Client: The target is a DUF2288 domain-containing protein from Cyanobacteriota, possibly a single domain of it: MSDLRAELTQSVDEAEWEWLIPHVQRDAVILVTPGLSLVDVGEALASDNSQSVQQWIDEQLITKPSIDQVGKWNGDRQKRFHTLILQPFVLVQEIAA

The starting nanobody, numbered sequentially along its chain, is: QVQLQESGGGLVQAGGSLRLSCAASGQTSSIIVEGWFRQAPGKEREFVALILVRNGRTYYADSVQGRFTISRDNAETTVYLQMNSLKPEDTAVYYCAAKGRENTYEGYYGYYWGQGTQVTVSS

A model of the two together, with the target as the first chain:
Amino acid sequence: MSDLRAELTQSVDEAEWEWLIPHVQRDAVILVTPGLSLVDVGEALASDNSQSVQQWIDEQLITKPSIDQVGKWNGDRQKRFHTLILQPFVLVQEIAA
Amino acid sequence: QVQLQESGGGLVQAGGSLRLSCAASGQTSSIIVEGWFRQAPGKEREFVALILVRNGRTYYADSVQGRFTISRDNAETTVYLQMNSLKPEDTAVYYCAAKGRENTYEGYYGYYWGQGTQVTVSS
């Protein structure tokens, strides 16, 4: 799906933690570990590649933000993330500090 | 808990090669992901390479793809980074990182970290 991948790549954006808070509250945020591509994850979700998604979940390469992570980020509301909106989800990845 | 110790850093001329090692100790059976990150002076720490313990699948930063190879010795819980065709921009402190099955937020990105090893590539 080269056209899908191109669309997802163009949709990657940046946002501050404060923008993400409501999406965390609705349980829509998927946190992607450094090294795994947001576009790869988005493509797998959009194309129903459940084997790749399940593998990443099992290996904790994609997760929900933990209570401890949210607590830390609430102290730094301007912390920035790469984002990819793939309704109903918001895929996010910490920008290296 | 897991402790990580890097080795193999040093000074090398551009175009040269270097191999980094990272030995893990402690509760190493809980490790599910291992990898390498680097940080140059005045820059943010950046991802270099990652390897999954279960199936050996690897991921690389674009800047090192085709030049660096991550591998793991399952028997010794040691991960390696073979760095070929080194460039001056590869100069950085290289950090070994590991993620455990029990996901606790104790370190940067939720990983355990080593102390770092300096790699310097002279032109």
């Amino acid at each position: 799906m080269s056209d899908l991948r191109a669309e997802l790549t163009q949709s990657v954006d940046e946002a501050e933690w404060e923008w993400l808070i409501p999406h965390v509250q609705r349980d829509a945020v998927i946190l992607v570990t450094p090294g795994l591509s947001l576009v790869d994850v988005g493509e797998a979700l959009a194309s129903d590649n459940s084997q790749s998604v399940q593998q990443w979940i099992d290996e904790q390469l994609i997760t929900k933000p933990s209570i401890d992570q949210v607590g830390k980020w609430n102290g730094d509301r301007q912390k920035r993330f790469h984002t990819l909106i793939l309704q109903p989800f918001v895929l996010v990845q910490e920008i290296a500090a | 808990q897991v402790q990580l110790q890097e080795s193999g850093g040093g000074l090398v001329q551009a175009g040269g090669s270097l191999r980094l090692s990272c030995a893990a100790s402690g509760q190493t059976s809980s490790i599910i992901v291992e990898g390498w990150f680097r940080q140059a002076p005045g820059k943010e720490r950046e991802f270099v390479a990652l390897i999954l313990v279960r199936n050996g699948r690897t991921y690389y930063a674009d800047s090192v793809q085709g030049r660096f190879t991550i591998s793991r010795d399952n028997a010794e819980t040691t991960v390696y980074l073979q760095m070929n065709s080194l460039k001056p921009e590869d100069t950085a402190v290289y950090y070994c990182a590991a993620k455990g099955r029990e996901n606790t937020y104790e370190g940067y990105y939720g990983y355990y970290w080593g102390q770092g090893t300096q790699v310097t590539v002279s032109s």

Consultant: All structures and binding effects here come from computational prediction, not from laboratory measurement.

Client: What happens with R57S in the binder's CDR2 and Y105W in CDR3?

Consultant: Predicted binding is essentially unchanged. Position 57 only grazes the target's Q55 either way. Y105 rests against target Q69 and K72, whereas tryptophan lies on L31, T33 and T63, apparently trading one patch for another. The starting design remains the template.

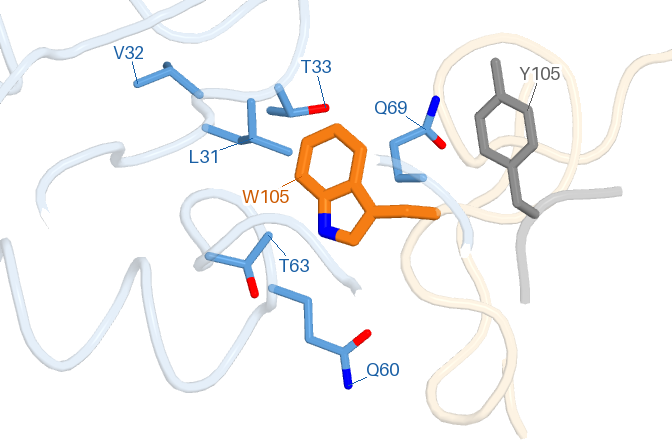
Y105W, with the old binder overlaid on the new pose, shows the old side chain in gray, the new in orange, and target residues including L31, T33, T63 and Q69 in blue. The close-ups each come from a single predicted structure, whose polar contacts are dashed; only those that persist from model to model count as bonds in the text.

Client: What about G110A in CDR3?

Consultant: The variant is predicted to bind more weakly and is dropped. G110 has no steady target contact, yet alanine leaves the binder without a reliable pose. The contacts don't explain this, though the loop may need glycine's backbone freedom.

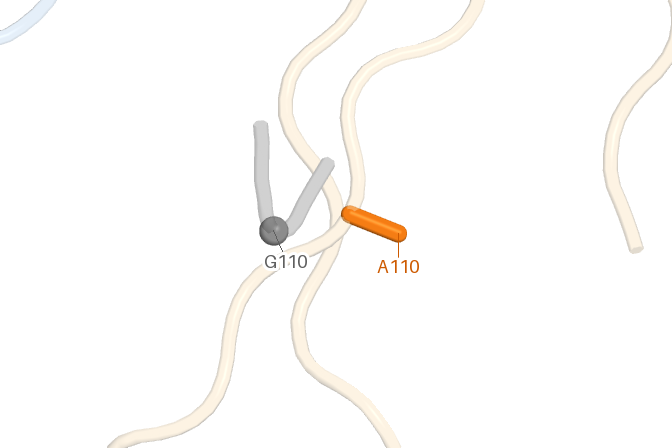
G110A is shown with no target residue near enough to draw.

Client: And I32L in CDR1 together with Y59V in CDR2?

Consultant: That is a predicted loss, so the template stands. Binder I32 lies against target Q60, while Y59 packs against L36 and L61 and hydrogen-bonds to W56. The variant has no dependable pose. Valine lacks tyrosine's reach and hydroxyl, a plausible cause, but the two substitutions aren't separated.

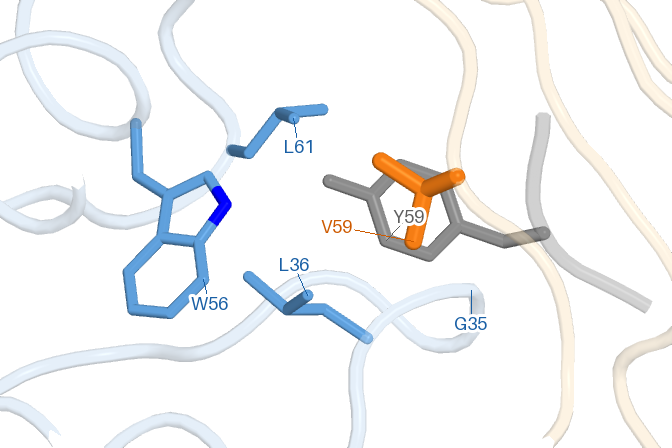
Y59V is shown with target G35, L36, W56 and L61.

Client: How do L50M and N55T, both in CDR2, fare?

Consultant: Predicted binding is improved, and this variant becomes the template. L50 only brushes the target's P34, while the longer, flexible methionine settles against G35 and L61. Binder position 55 stays peripheral, grazing Q55 before and E59 after. Binder Y111 also swaps its hydrogen bond to T33 for packing. Better nonpolar contact at 50 is a reasonable explanation, although either substitution could contribute.

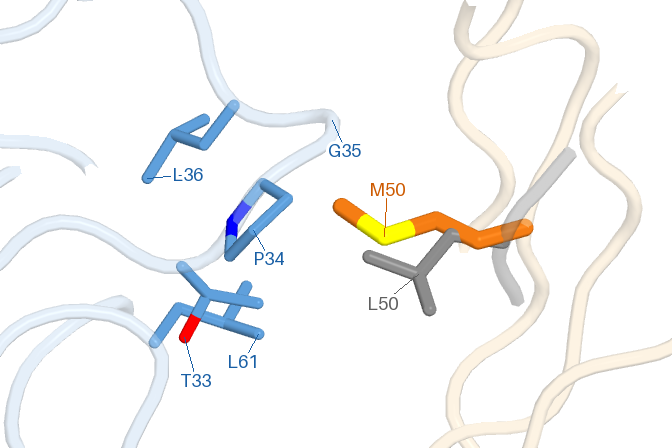
L50M is shown with target P34, G35, L36 and L61.

Client: What do Y105G and Y108D do in CDR3?

Consultant: Together they are computed to be favorable, and both enter the template. The tyrosines make only glancing contact, Y105 with target Q69 and Y108 with K79 and I95. Their replacements are just as marginal, G105 near K72 and D108 near A96 and A97, while binder Y111 goes back from packing on T33 to hydrogen-bonding with it. These contacts explain little; shedding underused bulk may help the loop settle.

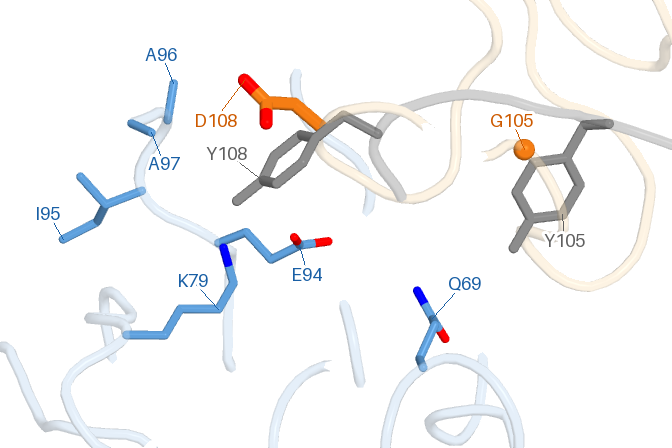
Y108D and Y105G are shown with target Q69, K79, I95, A96 and A97.

Client: Suppose we combine Y59R in CDR2 with K99T in CDR3?

Consultant: Predicted binding is sharply reduced, and neither is kept. In the template, Y59 packs against target L61 and K99 hydrogen-bonds to the backbone of Q60; the variant finds no convincing pose. Arginine brings charge beside a leucine, and threonine lacks lysine's reach, so either could be responsible.

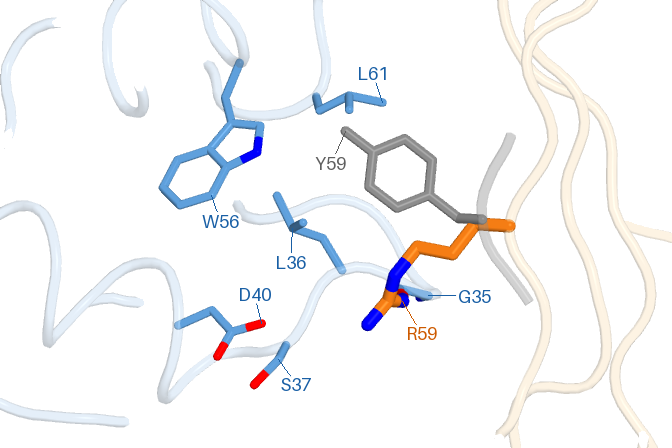
Y59R is shown with target L36, D40, W56 and L61.

Client: What about I32V alone?

Consultant: It makes no appreciable difference to predicted binding, and I32 stays. The shorter valine loses steady contact with the target's Q60, which suggests that this CDR1 contact contributes little.

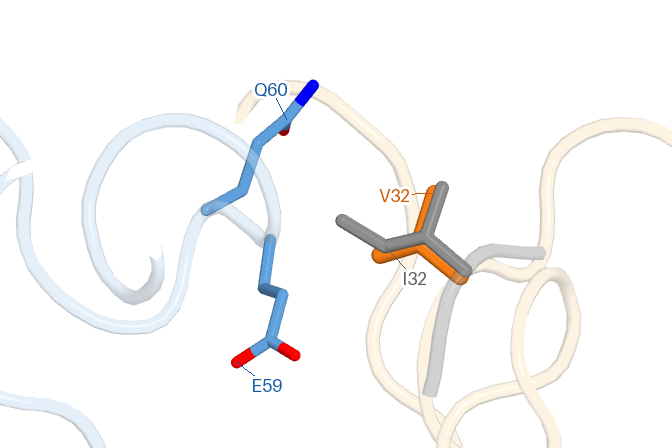
I32V is shown with target E59 and Q60.

Client: And R101K in CDR3?

Consultant: The computed effect is neutral, so the template keeps arginine. Both side chains are positively charged and only skim target Q60, leaving little to distinguish them in this pose.

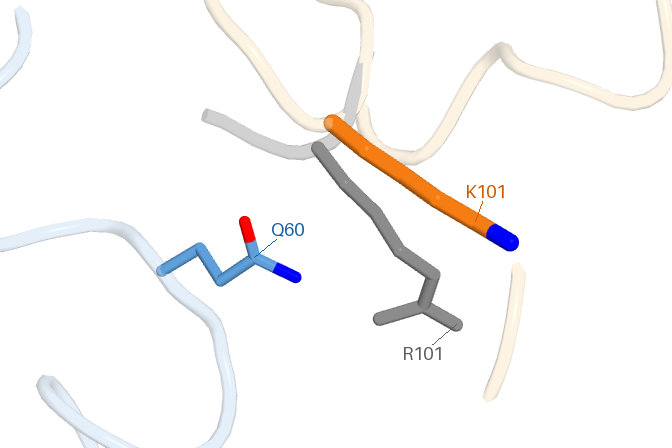
R101K is shown with target Q60.

Client: Does L52I in CDR2 change anything?

Consultant: The variant is predicted to bind more tightly and becomes the template. Isoleucine packs against the same target residues as leucine, E59 and L61. The difference appears nearby, where binder Y59 gains a hydrogen bond to Q55 and packing against E59. Branching closer to the backbone may let the neighboring residues sit better.

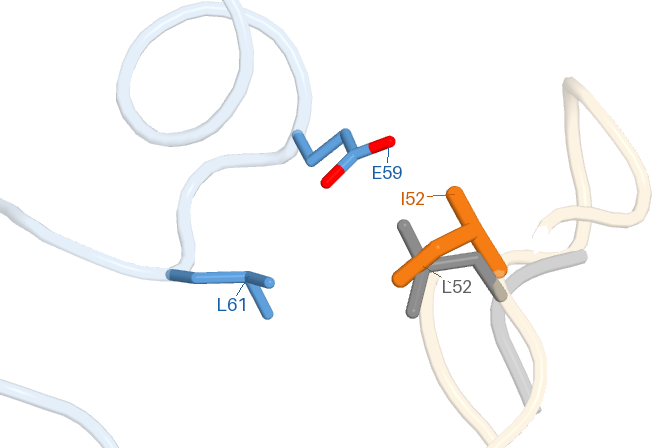
L52I is shown with target E59 and L61.

Client: What is the effect of G100V in CDR3?

Consultant: It gives a predicted gain and is carried forward. Neither glycine nor valine holds a steady target contact, but the pose shifts. Binder framework residues F37 and R45 now pack against target A96, while Y109 leaves P34 and E94, and Y59 loses its bond to Q55. Binder E44 also approaches the like-charged target E14. Valine probably acts indirectly, by restricting the loop's shape.

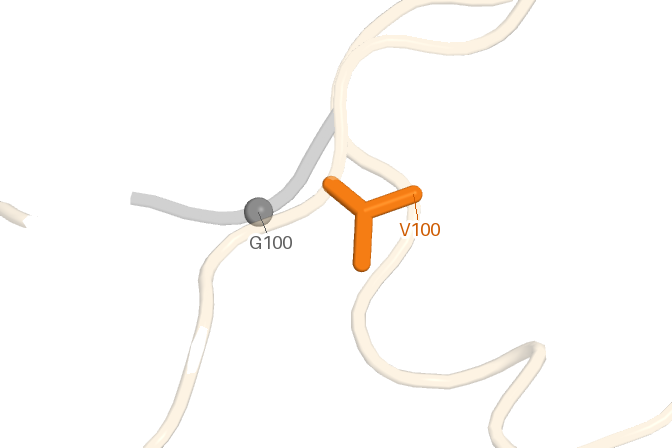
G100V is shown with no target residue within drawing range.

Client: What if D108Y restores the original tyrosine?

Consultant: Predicted binding is reduced, so aspartate stays. In the current pose, binder D108 packs against target D68 and forms a salt bridge with K72, whereas neutral tyrosine merely brushes Q69 and K72. Binder Y111 gains a hydrogen bond to the P34 backbone, but R57 and Y59 lose interactions with E59, and R101 its bond to Q60. Negative charge facing K72 seems to help hold this arrangement.

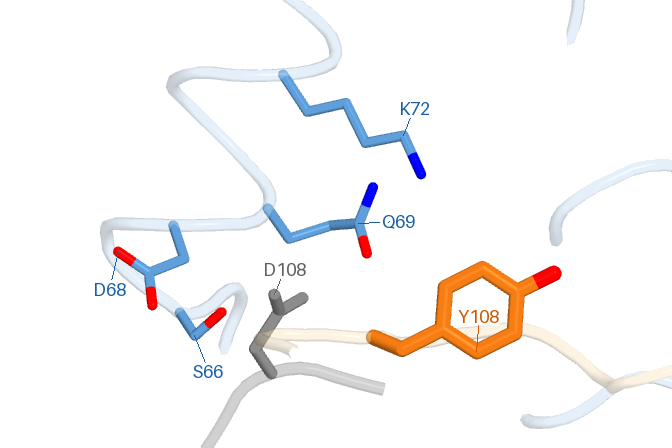
D108Y is shown with target S66, D68, Q69 and K72.

Client: How about I52K with R57T in CDR2?

Consultant: The pair is computed to be strongly unfavorable and is discarded. I52 packs against target E59 and L61, and R57 now lies along Q55, hydrogen-bonds to it and forms a salt bridge with E59. No credible pose remains in the variant. Threonine cannot make that bridge, and lysine puts charge beside L61, but their shares of the loss are unknown.

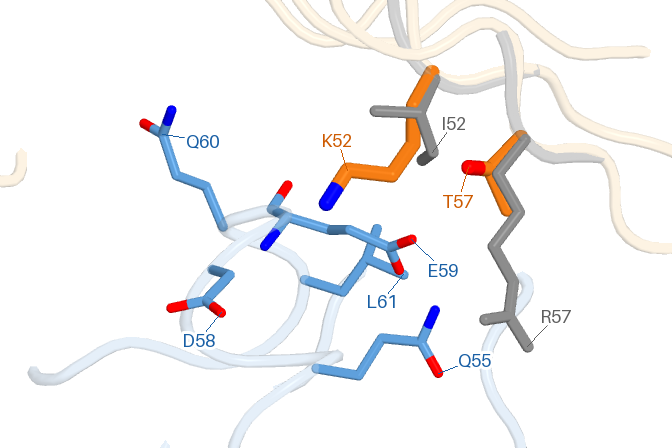
I52K and R57T, overlaid on the earlier design's pose, are shown with target Q55, E59 and L61.

Client: And R101K combined with Y109R in CDR3?

Consultant: This variant is predicted to bind more weakly, leaving the template as it is. Binder R101 and Y109 both hydrogen-bond to target Q60, and neither replacement keeps a steady contact. Binder R54 also loses its bond to the D58 backbone, and D108 its packing against D68. R101K was neutral earlier, which casts suspicion on Y109R, but R101 was hardly engaged then.

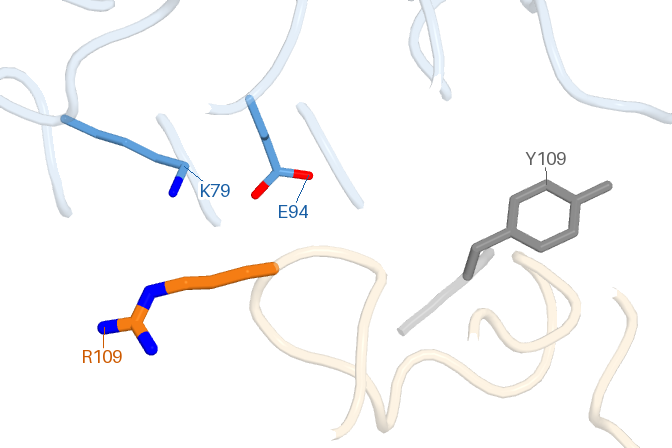
Y109R is shown with target K79 and E94, with the old binder overlaid on the new pose.

Client: What does I32M do in CDR1?

Consultant: Predicted binding stays about level, and isoleucine is retained. Methionine lies against target Q60 just as isoleucine does. Binder R101 loses its bond to Q60, perhaps offset by R57 packing against E59 and Y109 reaching Q69 and E94. Position 32 again looks tolerant.

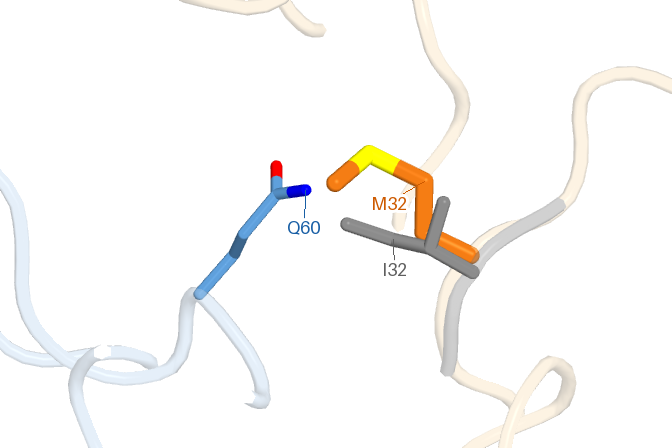
I32M is shown with target Q60.

Client: What about I52A in CDR2?

Consultant: There is no clear predicted gain or loss, so I52 remains. Alanine keeps contact with target E59 but no longer packs against L61. Binder T55 and R57 close in on E59, with T55 adding a hydrogen bond, and the like-charge contact between binder E44 and target E14 disappears. These adjustments may compensate, so a large side chain seems dispensable here.

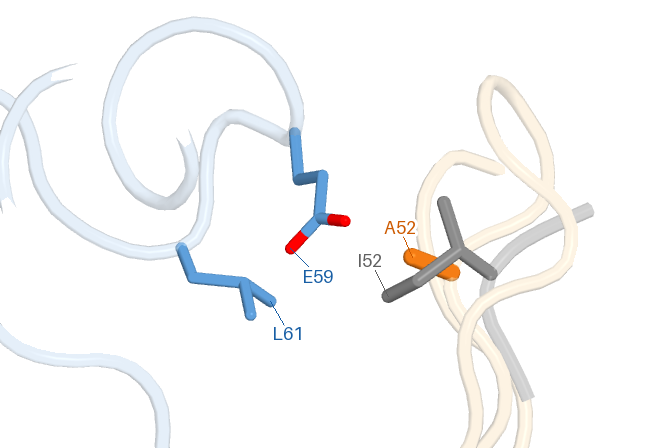
I52A is shown with target E59 and L61.

Client: And M50Q in the same loop?

Consultant: It is computed to be unfavorable, and methionine stays. M50 packs against target L61, whereas glutamine only skims P34, G35, L36 and L61, and binder R101 loses its bond to Q60. The two side chains are similar in length, so the polar amide is probably a poor match for this nonpolar patch.

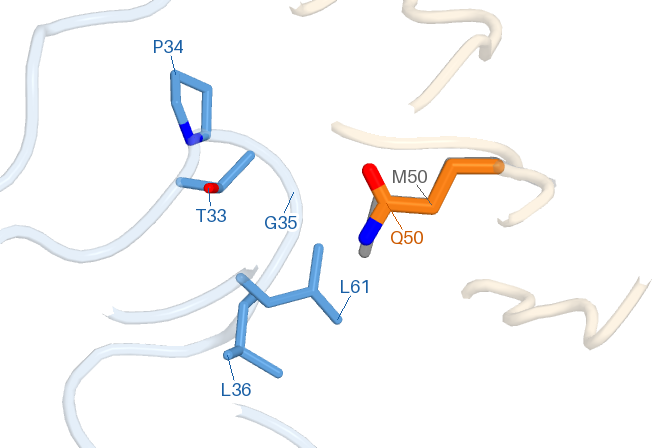
M50Q is shown with target P34, G35, L36 and L61.

Client: What happens when D108Y is paired with Y111W in CDR3?

Consultant: The result is a large predicted loss, and the template holds. Y108 again forfeits the salt bridge with target K72. Y111 packs against P34 and E94, whereas tryptophan lies on T33 and P34. Binder Y59 gains L36 but leaves E59, and the hydrogen bonds from R54 to D58 and R101 to Q60 vanish. D108Y alone costs less, so the larger ring appears to add a penalty, at least in this pairing.

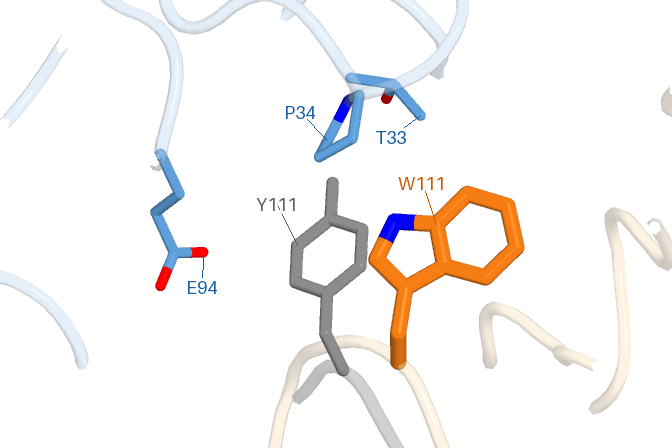
Y111W is shown with target T33, P34 and E94.

Client: How does T104W in CDR3 fare?

Consultant: The variant is predicted to bind much more weakly and is set aside. T104 only grazes target D68 and K72, while tryptophan packs against Q69 and hydrogen-bonds to it. The pose shifts, however: binder Y109 picks up P34, E94 and A96, but F37 leaves A96, and R45 leaves A96 and A97. The new local contacts seem to come at the expense of the framework's fit.

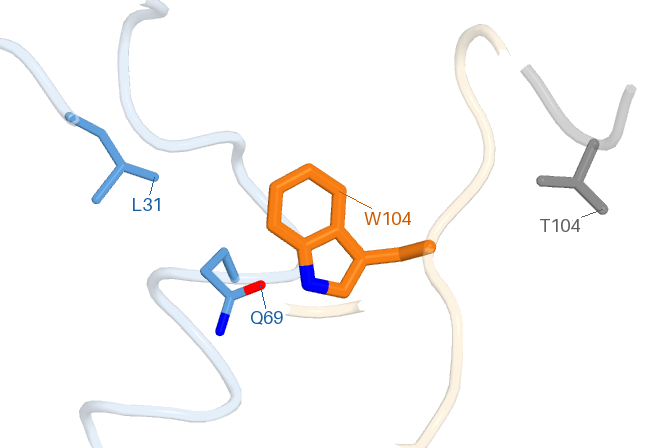
T104W is shown with target L31 and Q69, with the old binder overlaid on the new pose.

Client: Which design comes out best overall?

Consultant: The template carrying L50M, L52I, N55T, G100V, Y105G and Y108D. It is predicted to bind far more tightly than the starting design, with a confidently modelled interface. Its sequence is: QVQLQESGGGLVQAGGSLRLSCAASGQTSSIIVEGWFRQAPGKEREFVAMIIVRTGRTYYADSVQGRFTISRDNAETTVYLQMNSLKPEDTAVYYCAAKVRENTGEGDYGYYWGQGTQVTVSS

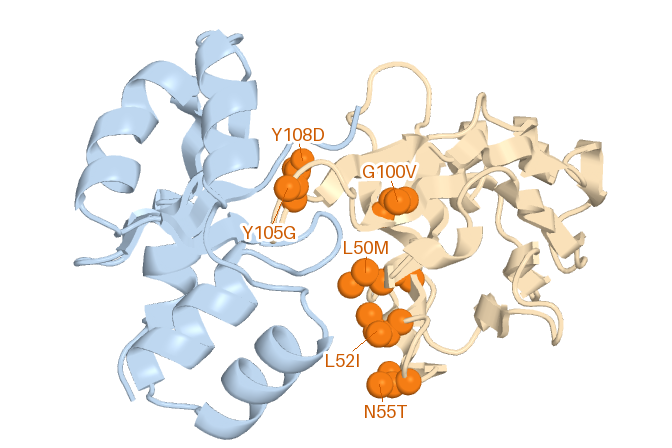
The whole final complex shows the target in pale blue, the binder in pale orange, and side chains that differ from the start as orange spheres.

Client: So what does this target want from a binder?

Consultant: The predictions favor nonpolar packing around the target's L61, bordered by polar and charged partners. In CDR2, that means methionine at 50 and isoleucine at 52, although alanine is tolerated there. Binder Y59 covers W56, E59 and L61, R57 pairs with Q55 and E59, and R54 bonds to the D58 backbone. In CDR3, K99, R101 and Y109 hydrogen-bond to target Q60, Y111 lies on P34 and E94, and an acidic residue at 108 meets K72. Several of these residues change only in pairs or not at all, so their individual importance is uncertain.

Loop shape appears to matter too. The predictions favor valine at 100, glycine at 110 and the small threonine at 104, in a pose where framework F37, R45 and W113 pack against target A96. Position 32 accepts valine or methionine. They disfavor glutamine at 50, tyrosine in place of D108 and tryptophan at 104, and they suggest caution with tryptophan at 111 or with positive charge at 52, 59 or 109.